# Side-chain replacements in a minibinder for a ParA homolog

The target is a bacterial partition protein, a ParA homolog.

Target sequence: MPSPNEGGAPGKPGSAPKPSPVIFAVANQKGGVGKTTTSVNLAASFAAAECRTLLVDCDPQGNASSGVGVRRGSFELSLYDVLIGRAALKDAIVATEVPLLGVVPATQDLVAAELELVDADDRAVRLRNALRPQLAGYDYVVLDCPPSLGLLTLNALTAAHRVLVPLQCEYYALEGLTHLMATIDRVRSAFNPELTVEGVVLTMYDGRNSLTHQVADEVKAHFRVFDAIIPRNVKLSEAPSHGKPALLYDAQSKGAQGYLSLAREILDGPPAAADTKKRPRGDAAEAEPPAEPSPPQNPGERARDARPRS

Starting binder sequence: SFLDGLPEDTPEFMILEELQFIFLVRLDTITEEELRELVEEHRGKYAEYGDPTAEEVLDDLVEYMWSAHDRVR

Modelled complex:
């Protein structure tokens, strides 16, 4: 008669304890498909489901960082510092307004990291090596890839367990997706054999458009597509300018509800294949609180800082 | 960076993006002969499908690739 004594430790319903987080890479080299919106809102939705979640902004534009309210000038360490070996990952984590959600922010210095690291022997595995040993206490990590297939995307795909592909239904969508899948296969073969594609999420969906339906049907014929669909929604485009995930900006919006549905579908999905090969054992039982934002050593910083963020 | 300014929905963009990414994946293991073959293959694709007025980007990428290969050797 078994007596599993840590049935409550992981926050995930109906599953075995998670020895390490599941790392998602949100990737599509096509710009404007809702990549960053997906990264921000999925991470916030996981956190709202009481999963300890880390968002890692891998795009030099820093849009995921600002999308969770972490503005330029409000942090000292970024992903750049982690990739070049100047800081440990845990020291670059910044708390967000969303409970259980931390972020590793990005700056334009990441462009320099690509040039600085391209010749390094470990250029493809820098992010993996920084992330995997430092994630005790997280349930999920979401990597927001840049809209390009360069060294930062290579690092994200090499670090991840699963790829989530946001896709806008437009004429060239299937061709771009086929190209991305070939790219994922190259990374799997060279650096990350456990990497799998979790699925395609249709974004900015307009069900009134017959082209949208045709493209969606064609994609479903070749790839796993989530049942959750992210509609075109003005609240999703407005929320980033307020530094809030849609769930905080307007939880009742169809956009926010779409990402909650996506998160639920992922949480209820099949067992993680990456968990069956080799898993680093988690560290301390309590994750170093990723929301332990020693960074807010500046409560009331707005007044003290005096610098407008605009 | 080499791809900045190219329209993303073009054959030249896709050819150059593929070339760049394959090189990044294989930089540590690719031999000089293999790199030459990779470059010639993509030059052939570019000549067939790419915009000749943007061929300078291909030349710049190829020059970078050889330089990077020499440095990691």
């Amino acid at each position: 008669m078994p007596s599993p004594n840590e049935g409550g430790a992981p926050g995930k319903p109906g599953s075995a304890p998670k020895p390490s987080p599941v790392i998602f890479a949100v990737a599509n080299q096509k710009g404007g498909v809702g990549k960053t919106t997906t990264s921000v809102n999925l991470a916030a939705s996981f956190a709202a489901a009481e999963c300890r979640t880390l968002l890692v902004d891998c795009d030099p534009q820093g849009n995921a960082s600002s999308g969770v309210g972490v503005r330029r000038g409000s942090f000292e360490l970024s992903l750049y510092d982690v990739l070049i070996g100047r800081a440990a990952l845990k020291d670059a984590i910044v708390a967000t307004e969303v409970p259980l959600l931390g972020v590793v922010p990005a700056t334009q210095d990441l462009v320099a990291a690509e040039l600085e690291l391209v010749d390094a022997d470990d250029r493809a595995v820098r992010l993996r090596n920084a992330l995997r040993p430092q994630l005790a206490g997280y349930d999920y990590v979401v990597l927001d890839c840049p809209p390009s297939l360069g060294l930062l995307t290579l690092n994200a795909l090499t670090a991840a367990h699963r790829v989530l592909v946001p896709l806008q239904c437009e004429y060239y969508a299937l061709e771009g997706l086929t190209h991305l899948m070939a790219t994922i296969d190259r990374v799997r073969s060279a650096f990350n054999p456990e990497l799998t594609v979790e699925g395609v999420v249709l974004t900015m969906y307009d069900g009134r458009n017959s082209l949208t339906h045709q493209v969606a049907d064609e994609v479903k014929a070749h790839f796993r597509v989530f049942d959750a669909i992210i509609p075109r929604n003005v609240k999703l485009s407005e929320a980033p300018s307020h530094g809030k995930p849609a769930l905080l900006y307007d939880a009742q919006s169809k956009g926010a509800q779409g990402y909650l549905s996506l998160a639920r579908e992922i949480l209820d999905g099949p067992p993680a294949a990456a968990d069956t090969k080799k898993r680093p054992r988690g560290d301390a039982a309590e994750a170093e609180p990723p929301a332990e934002p020693s960074p807010p050593q500046n409560p009331g910083e707005r007044a003290r800082d005096a610098r407008p963020r605009s | 960076s080499f791809l900045d300014g190219l329209p993303e929905d073009t054959p030249e963009f896709m050819i150059l993006e593929e070339l760049q990414f394959i090189f990044l994946v294989r930089l540590d293991t690719i031999t000089e002969e293999e790199l030459r073959e990779l470059v010639e293959e993509h030059r052939g694709k570019y000549a067939e499908y790419g915009d000749p007025t943007a061929e300078e980007v291909l030349d710049d990428l190829v020059e970078y690739m050889w330089s990077a290969h020499d440095r990691v050797r």

All structures and outcomes here are computed predictions rather than measurements, and real binding may differ.

## 1. V25→W

The V25→W variant is predicted to bind far less tightly than the starting sequence. The binder's V25, on helix 1, only grazes target residues R123, L154, R186, A190 and F191. With tryptophan there, the binder cannot be placed reliably, perhaps because the large ring does not fit. The start remains the parent sequence, the best so far and the base for the next step.

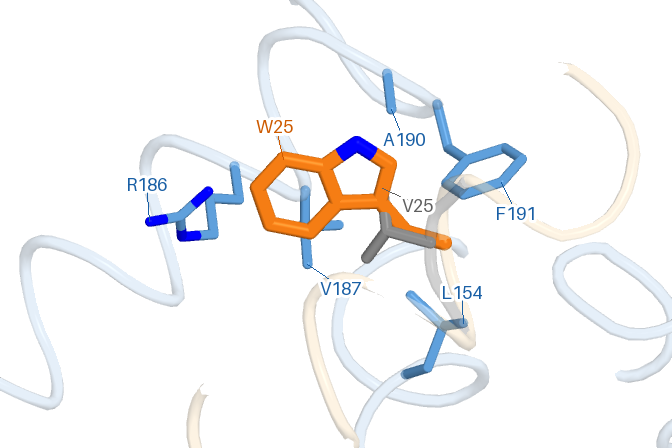
V25→W laid onto the parent's pose, with the old side chain gray, the new one orange and target residues L154, R186, V187, A190 and F191 blue. Throughout, dashed lines are the polar contacts of just the one model drawn; the discussion ignores those that don't recur across predictions.

## 2. D9→T/I22→S

D9→T/I22→S is expected to make the binder inferior to the parent sequence. The binder's loop residue D9 forms a salt bridge with target K30, while I22 on helix 1 rests against target R186. The variant's position is uncertain, but losing either the charge or the nonpolar bulk could account for the drop.

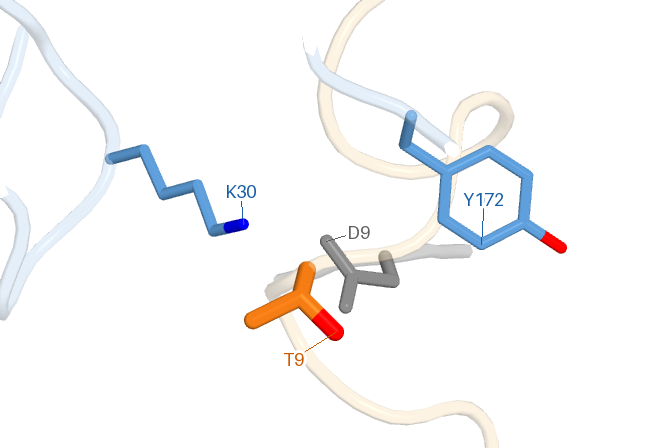
D9→T with target residues K30 and Y172.

## 3. E17→F/F21→Y

Between E17→F/F21→Y and the parent sequence, a large predicted advantage goes to the parent. On binder helix 1, E17 touches target Q29 and L149 and hydrogen-bonds to the L149 backbone, while F21 lies against target L149, L154, T183 and V187. No dependable complex emerges for the variant. A hydroxyl may suit that greasy patch poorly, or a ring at position 17 may be too bulky.

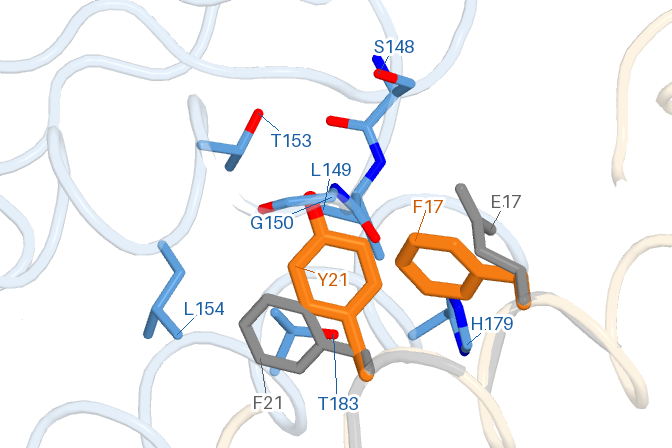
E17→F/F21→Y laid onto the parent's pose, with target residues including L149, L154, H179 and T183.

## 4. F21→Y/L27→E

Relative to the parent sequence, F21→Y/L27→E sharply lowers predicted affinity. The binder's L27, also on helix 1, leans on target R123. Glutamate could in principle pair with that arginine, but the modelled complex is too uncertain to tell. Tyrosine 21 is common to this step and the previous one, which casts suspicion on it without isolating it.

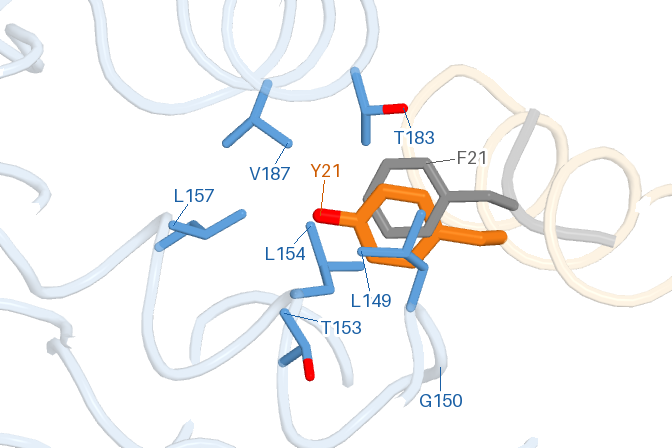
F21→Y with target residues including L149, L154, T183 and V187.

## 5. F21→L/L24→I

I'd call F21→L/L24→I a heavy loser to the parent sequence in predicted binding. On binder helix 1, L24 sits against target G150, and its backbone hydrogen-bonds to target R123. Both replacements stay hydrophobic, yet the variant finds no convincing placement. Shape probably matters too: leucine has less reach than phenylalanine, and isoleucine branches closer to the backbone than leucine.

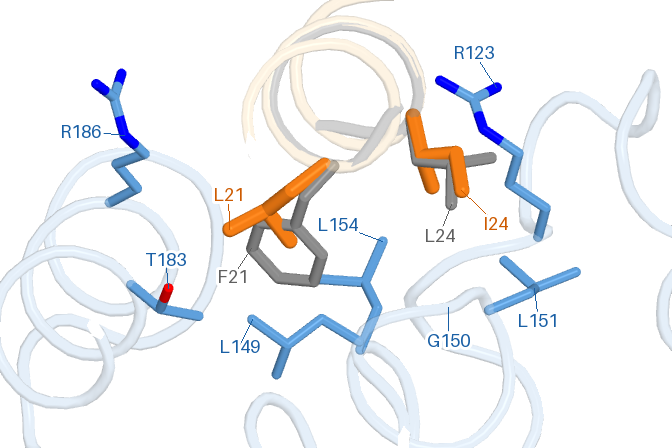
F21→L/L24→I laid onto the parent's pose, with target residues including R123, L149, G150 and L154.

## 6. E17→S/V72→R

E17→S/V72→R leaves the design a stronger predicted binder than the parent sequence. The pose shifts, and the binder's small S17 still touches target L149, though without glutamate's hydrogen bond or its contact with target Q29.

On binder helix 3, V72 only brushes target D119. R72 hydrogen-bonds to that residue's backbone and forms a salt bridge with target D121, although it also approaches the like charge of target R123. This step alone cannot assign the credit, and both replacements enter the parent sequence.

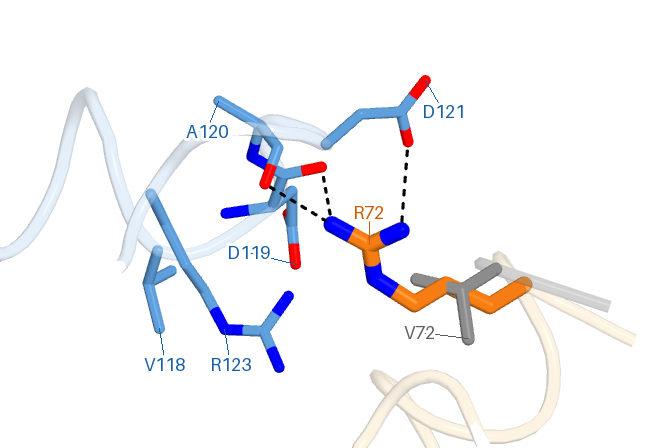
V72→R, with the old binder laid onto the new pose beside target residues including D119, D121 and R123.

## 7. L27→Y/E40→W

The L27→Y/E40→W variant is modelled as binding less tightly than the new parent sequence. Binder Y27 meets target R123 as leucine does, and position 40 on helix 2 has no lasting target contact in either form. The binder moves, however, losing its D9 salt bridge to target K30, its Q20 hydrogen bond to the backbone of target L149, and its L24 backbone hydrogen bond to target R123. These losses may explain the decline.

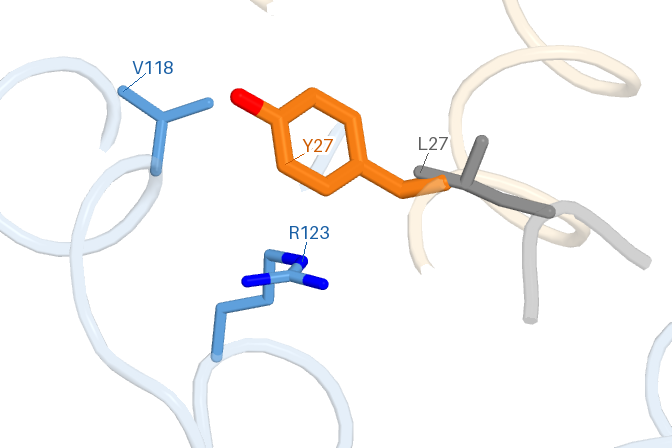
L27→Y with target residues V118 and R123.

## 8. V39→M/E48→D

In computed binding, V39→M/E48→D makes the design inferior to the parent sequence. Both positions lie on binder helix 2, and neither consistently touches the target before or after replacement. The contacts do not explain this result.

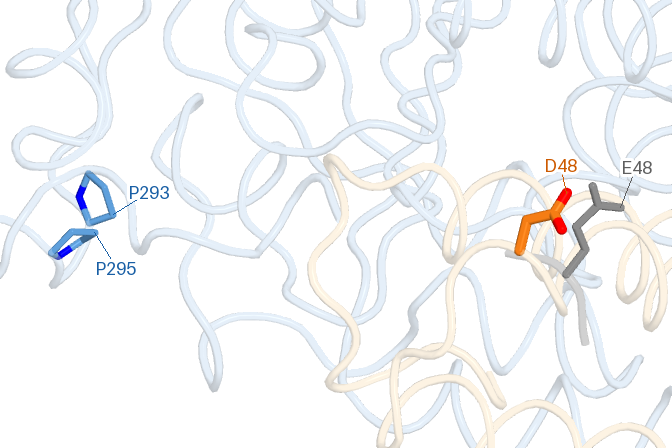
E48→D with target residues P293 and P295.

## 9. L27→Y/D59→P

Against L27→Y/D59→P, the parent sequence holds the predicted advantage. Binder Y27 keeps the contact with target R123, reaches target V118 and hydrogen-bonds to target D119. In the altered pose, binder E18 gains a hydrogen bond to target H179, and binder L24 meets target L151 and L154.

Yet the polar links lost in step 7 disappear again, hinting that tyrosine 27 displaces the binder. Binder position 59 makes no steady target contact either way, but proline could also disrupt helix 3.

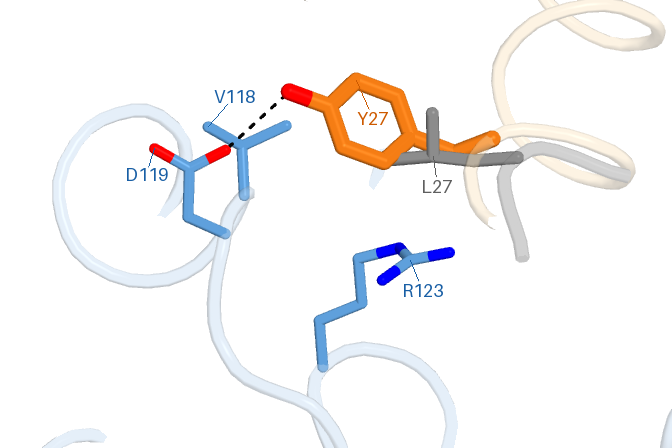
L27→Y with target residues V118, D119 and R123.

## 10. F21→M/Y64→F

With the parent sequence as the baseline, F21→M/Y64→F raises predicted affinity. Binder M21 retains target L149, L154 and T183 while letting go of V187. On binder helix 3, Y64 touches target V118, whereas F64 also reaches L115.

As the binder resettles, its Q20 trades the hydrogen bond to target L149 for contact with G150, its L24 meets target L151, and its R71 rests against target D119. Flexible methionine may adapt better to its patch, and a ring without a hydroxyl may better suit its nonpolar neighbours. Neither replacement is tested alone, and both are carried forward.

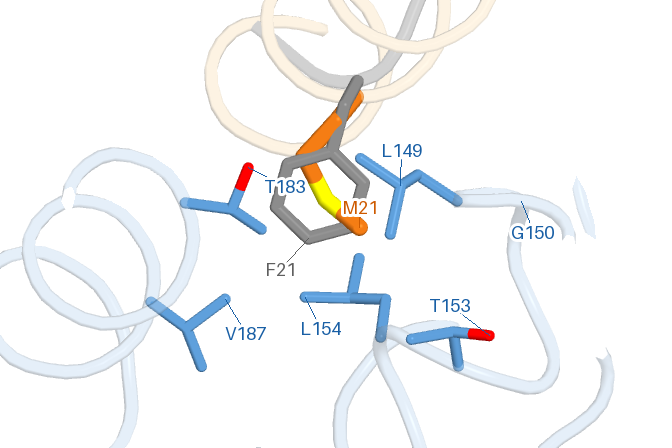
F21→M with target residues including L149, T153, L154, T183 and V187.

## 11. E18→D/V25→L

I'd call E18→D/V25→L a loser to the parent sequence for predicted binding. On binder helix 1, the shorter D18 preserves the salt bridge with target R186. Binder V25 now rests on target F191, and leucine adds L154 and R186.

The accompanying shift brings binder D9 near the like charge of target E170, moves binder E8 from target P147 to Q29, and separates binder Q20 from target G150. These changes may outweigh the extra packing and a new hydrogen bond from the binder's M14 backbone to target H179.

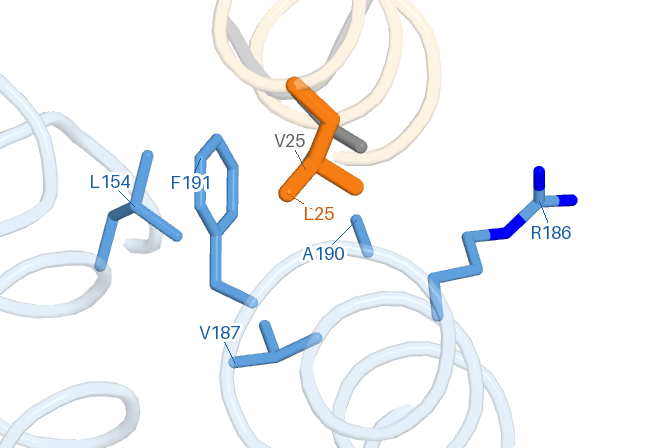
V25→L with target residues L154, R186, V187, A190 and F191.

## 12. M14→E/R72→V

M14→E/R72→V leaves a binder predicted to be about as good as the parent sequence. On binder helix 1, M14 touches target H179, while E14 instead forms a salt bridge with target K30. Valine at binder position 72 gives up arginine's bonds to target D119 and D121. The effects may cancel, or both may be small. The parent stays.

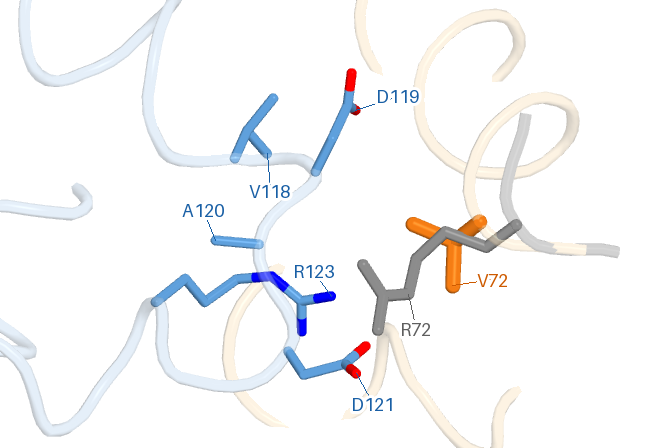
R72→V with target residues V118, D119, A120, D121 and R123.

## 13. L3→R/L24→F

The L3→R/L24→F variant is expected to bind far less tightly than the parent sequence. The binder's loop residue L3 hardly reaches target S148, whereas R3 lies against it and forms a hydrogen bond. Binder F24 keeps target G150 and L151 and adds V118, but loses its backbone hydrogen bond to target R123 as the pose changes. The ring may be too large here, though the contacts do not fully explain so steep a fall.

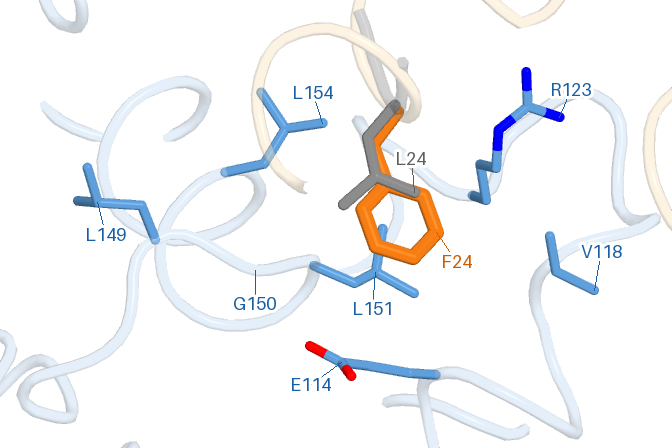
L24→F with target residues including V118, R123, G150 and L151.

## 14. R72→V

R72→V alone puts the binder on par with the parent sequence in predicted binding. The pose shifts, and valine merely skims target V118, D119 and R123. Arginine's bonds apparently add little overall, perhaps because repulsion from target R123 offsets them. This points to E17→S as the likelier source of the gain in step 6, although the surrounding sequence has since changed. The parent keeps R72.

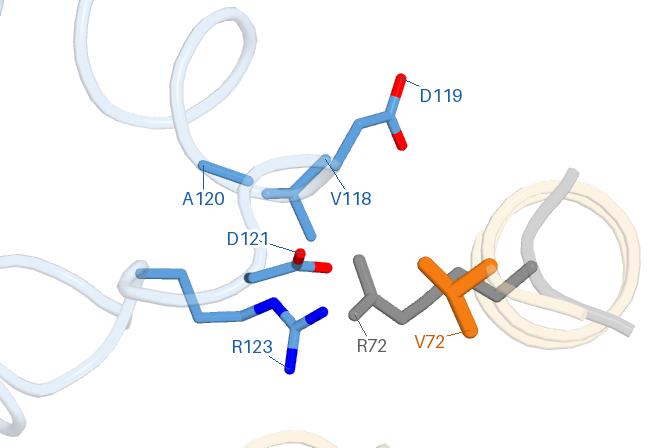
R72→V beside target residues including D119, D121 and R123.

## 15. Y46→V

Between Y46→V and the parent sequence, the predicted advantage goes to the variant. Neither side chain at this position on binder helix 2 holds a contact with the target. The pose nevertheless adjusts: binder E8 gains a backbone-to-backbone hydrogen bond with target G31, and binder E18 gains a hydrogen bond to target H179. The benefit is presumably indirect, perhaps through how the binder's helices settle together. The replacement is kept.

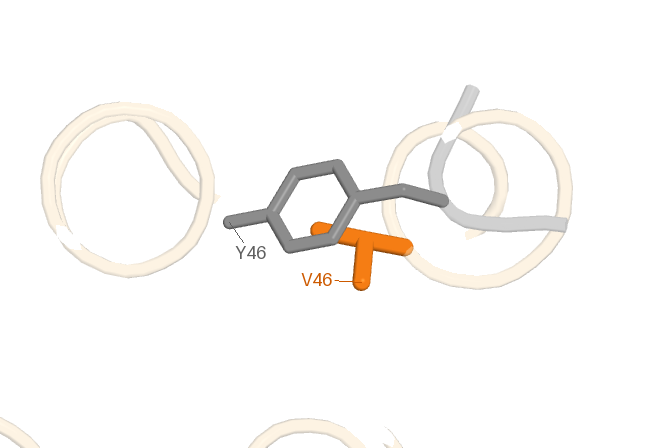
Y46→V, with no target residue near enough to be drawn.

## What the predictions favor

The best design combines E17→S/F21→M/Y46→V/Y64→F/V72→R and is predicted to bind far better than the start.

Final binder sequence: SFLDGLPEDTPEFMILSELQMIFLVRLDTITEEELRELVEEHRGKVAEYGDPTAEEVLDDLVEFMWSAHDRRR

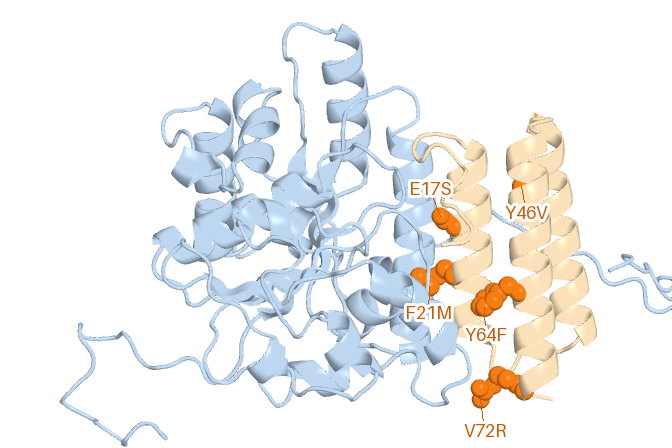
The final complex, with the target pale blue, the binder pale orange and side chains that differ from the start as orange spheres.

Binder helix 1 carries most of the modelled interface, and the predictions favor nonpolar side chains of the right shape along it. Methionine 21 lies on target L149, T153, L154 and T183, leucine 24 on target G150 and L151, and valine 25 on target F191. A small serine at 17 appears to suit target L149. From helix 3, phenylalanine 64 extends the nonpolar contact to target L115 and V118.

Around this core, the favored design pairs opposite charges: binder E18 with target R186, binder D28 with target R123, and binder R71 with target D119. The binder's I22 and L27 rest on those same target arginines, while its E8 and D9 backbones bond to target G31 and K30. Binder position 72 accepts valine or arginine about equally, and position 46 prefers valine to tyrosine despite lying off the interface.

The clearest thing to avoid in the binder is tryptophan at 25. The predictions also disfavor variants with tyrosine or leucine at 21, isoleucine or phenylalanine at 24, leucine at 25, or tyrosine at 27, though each of these is seen only alongside another replacement.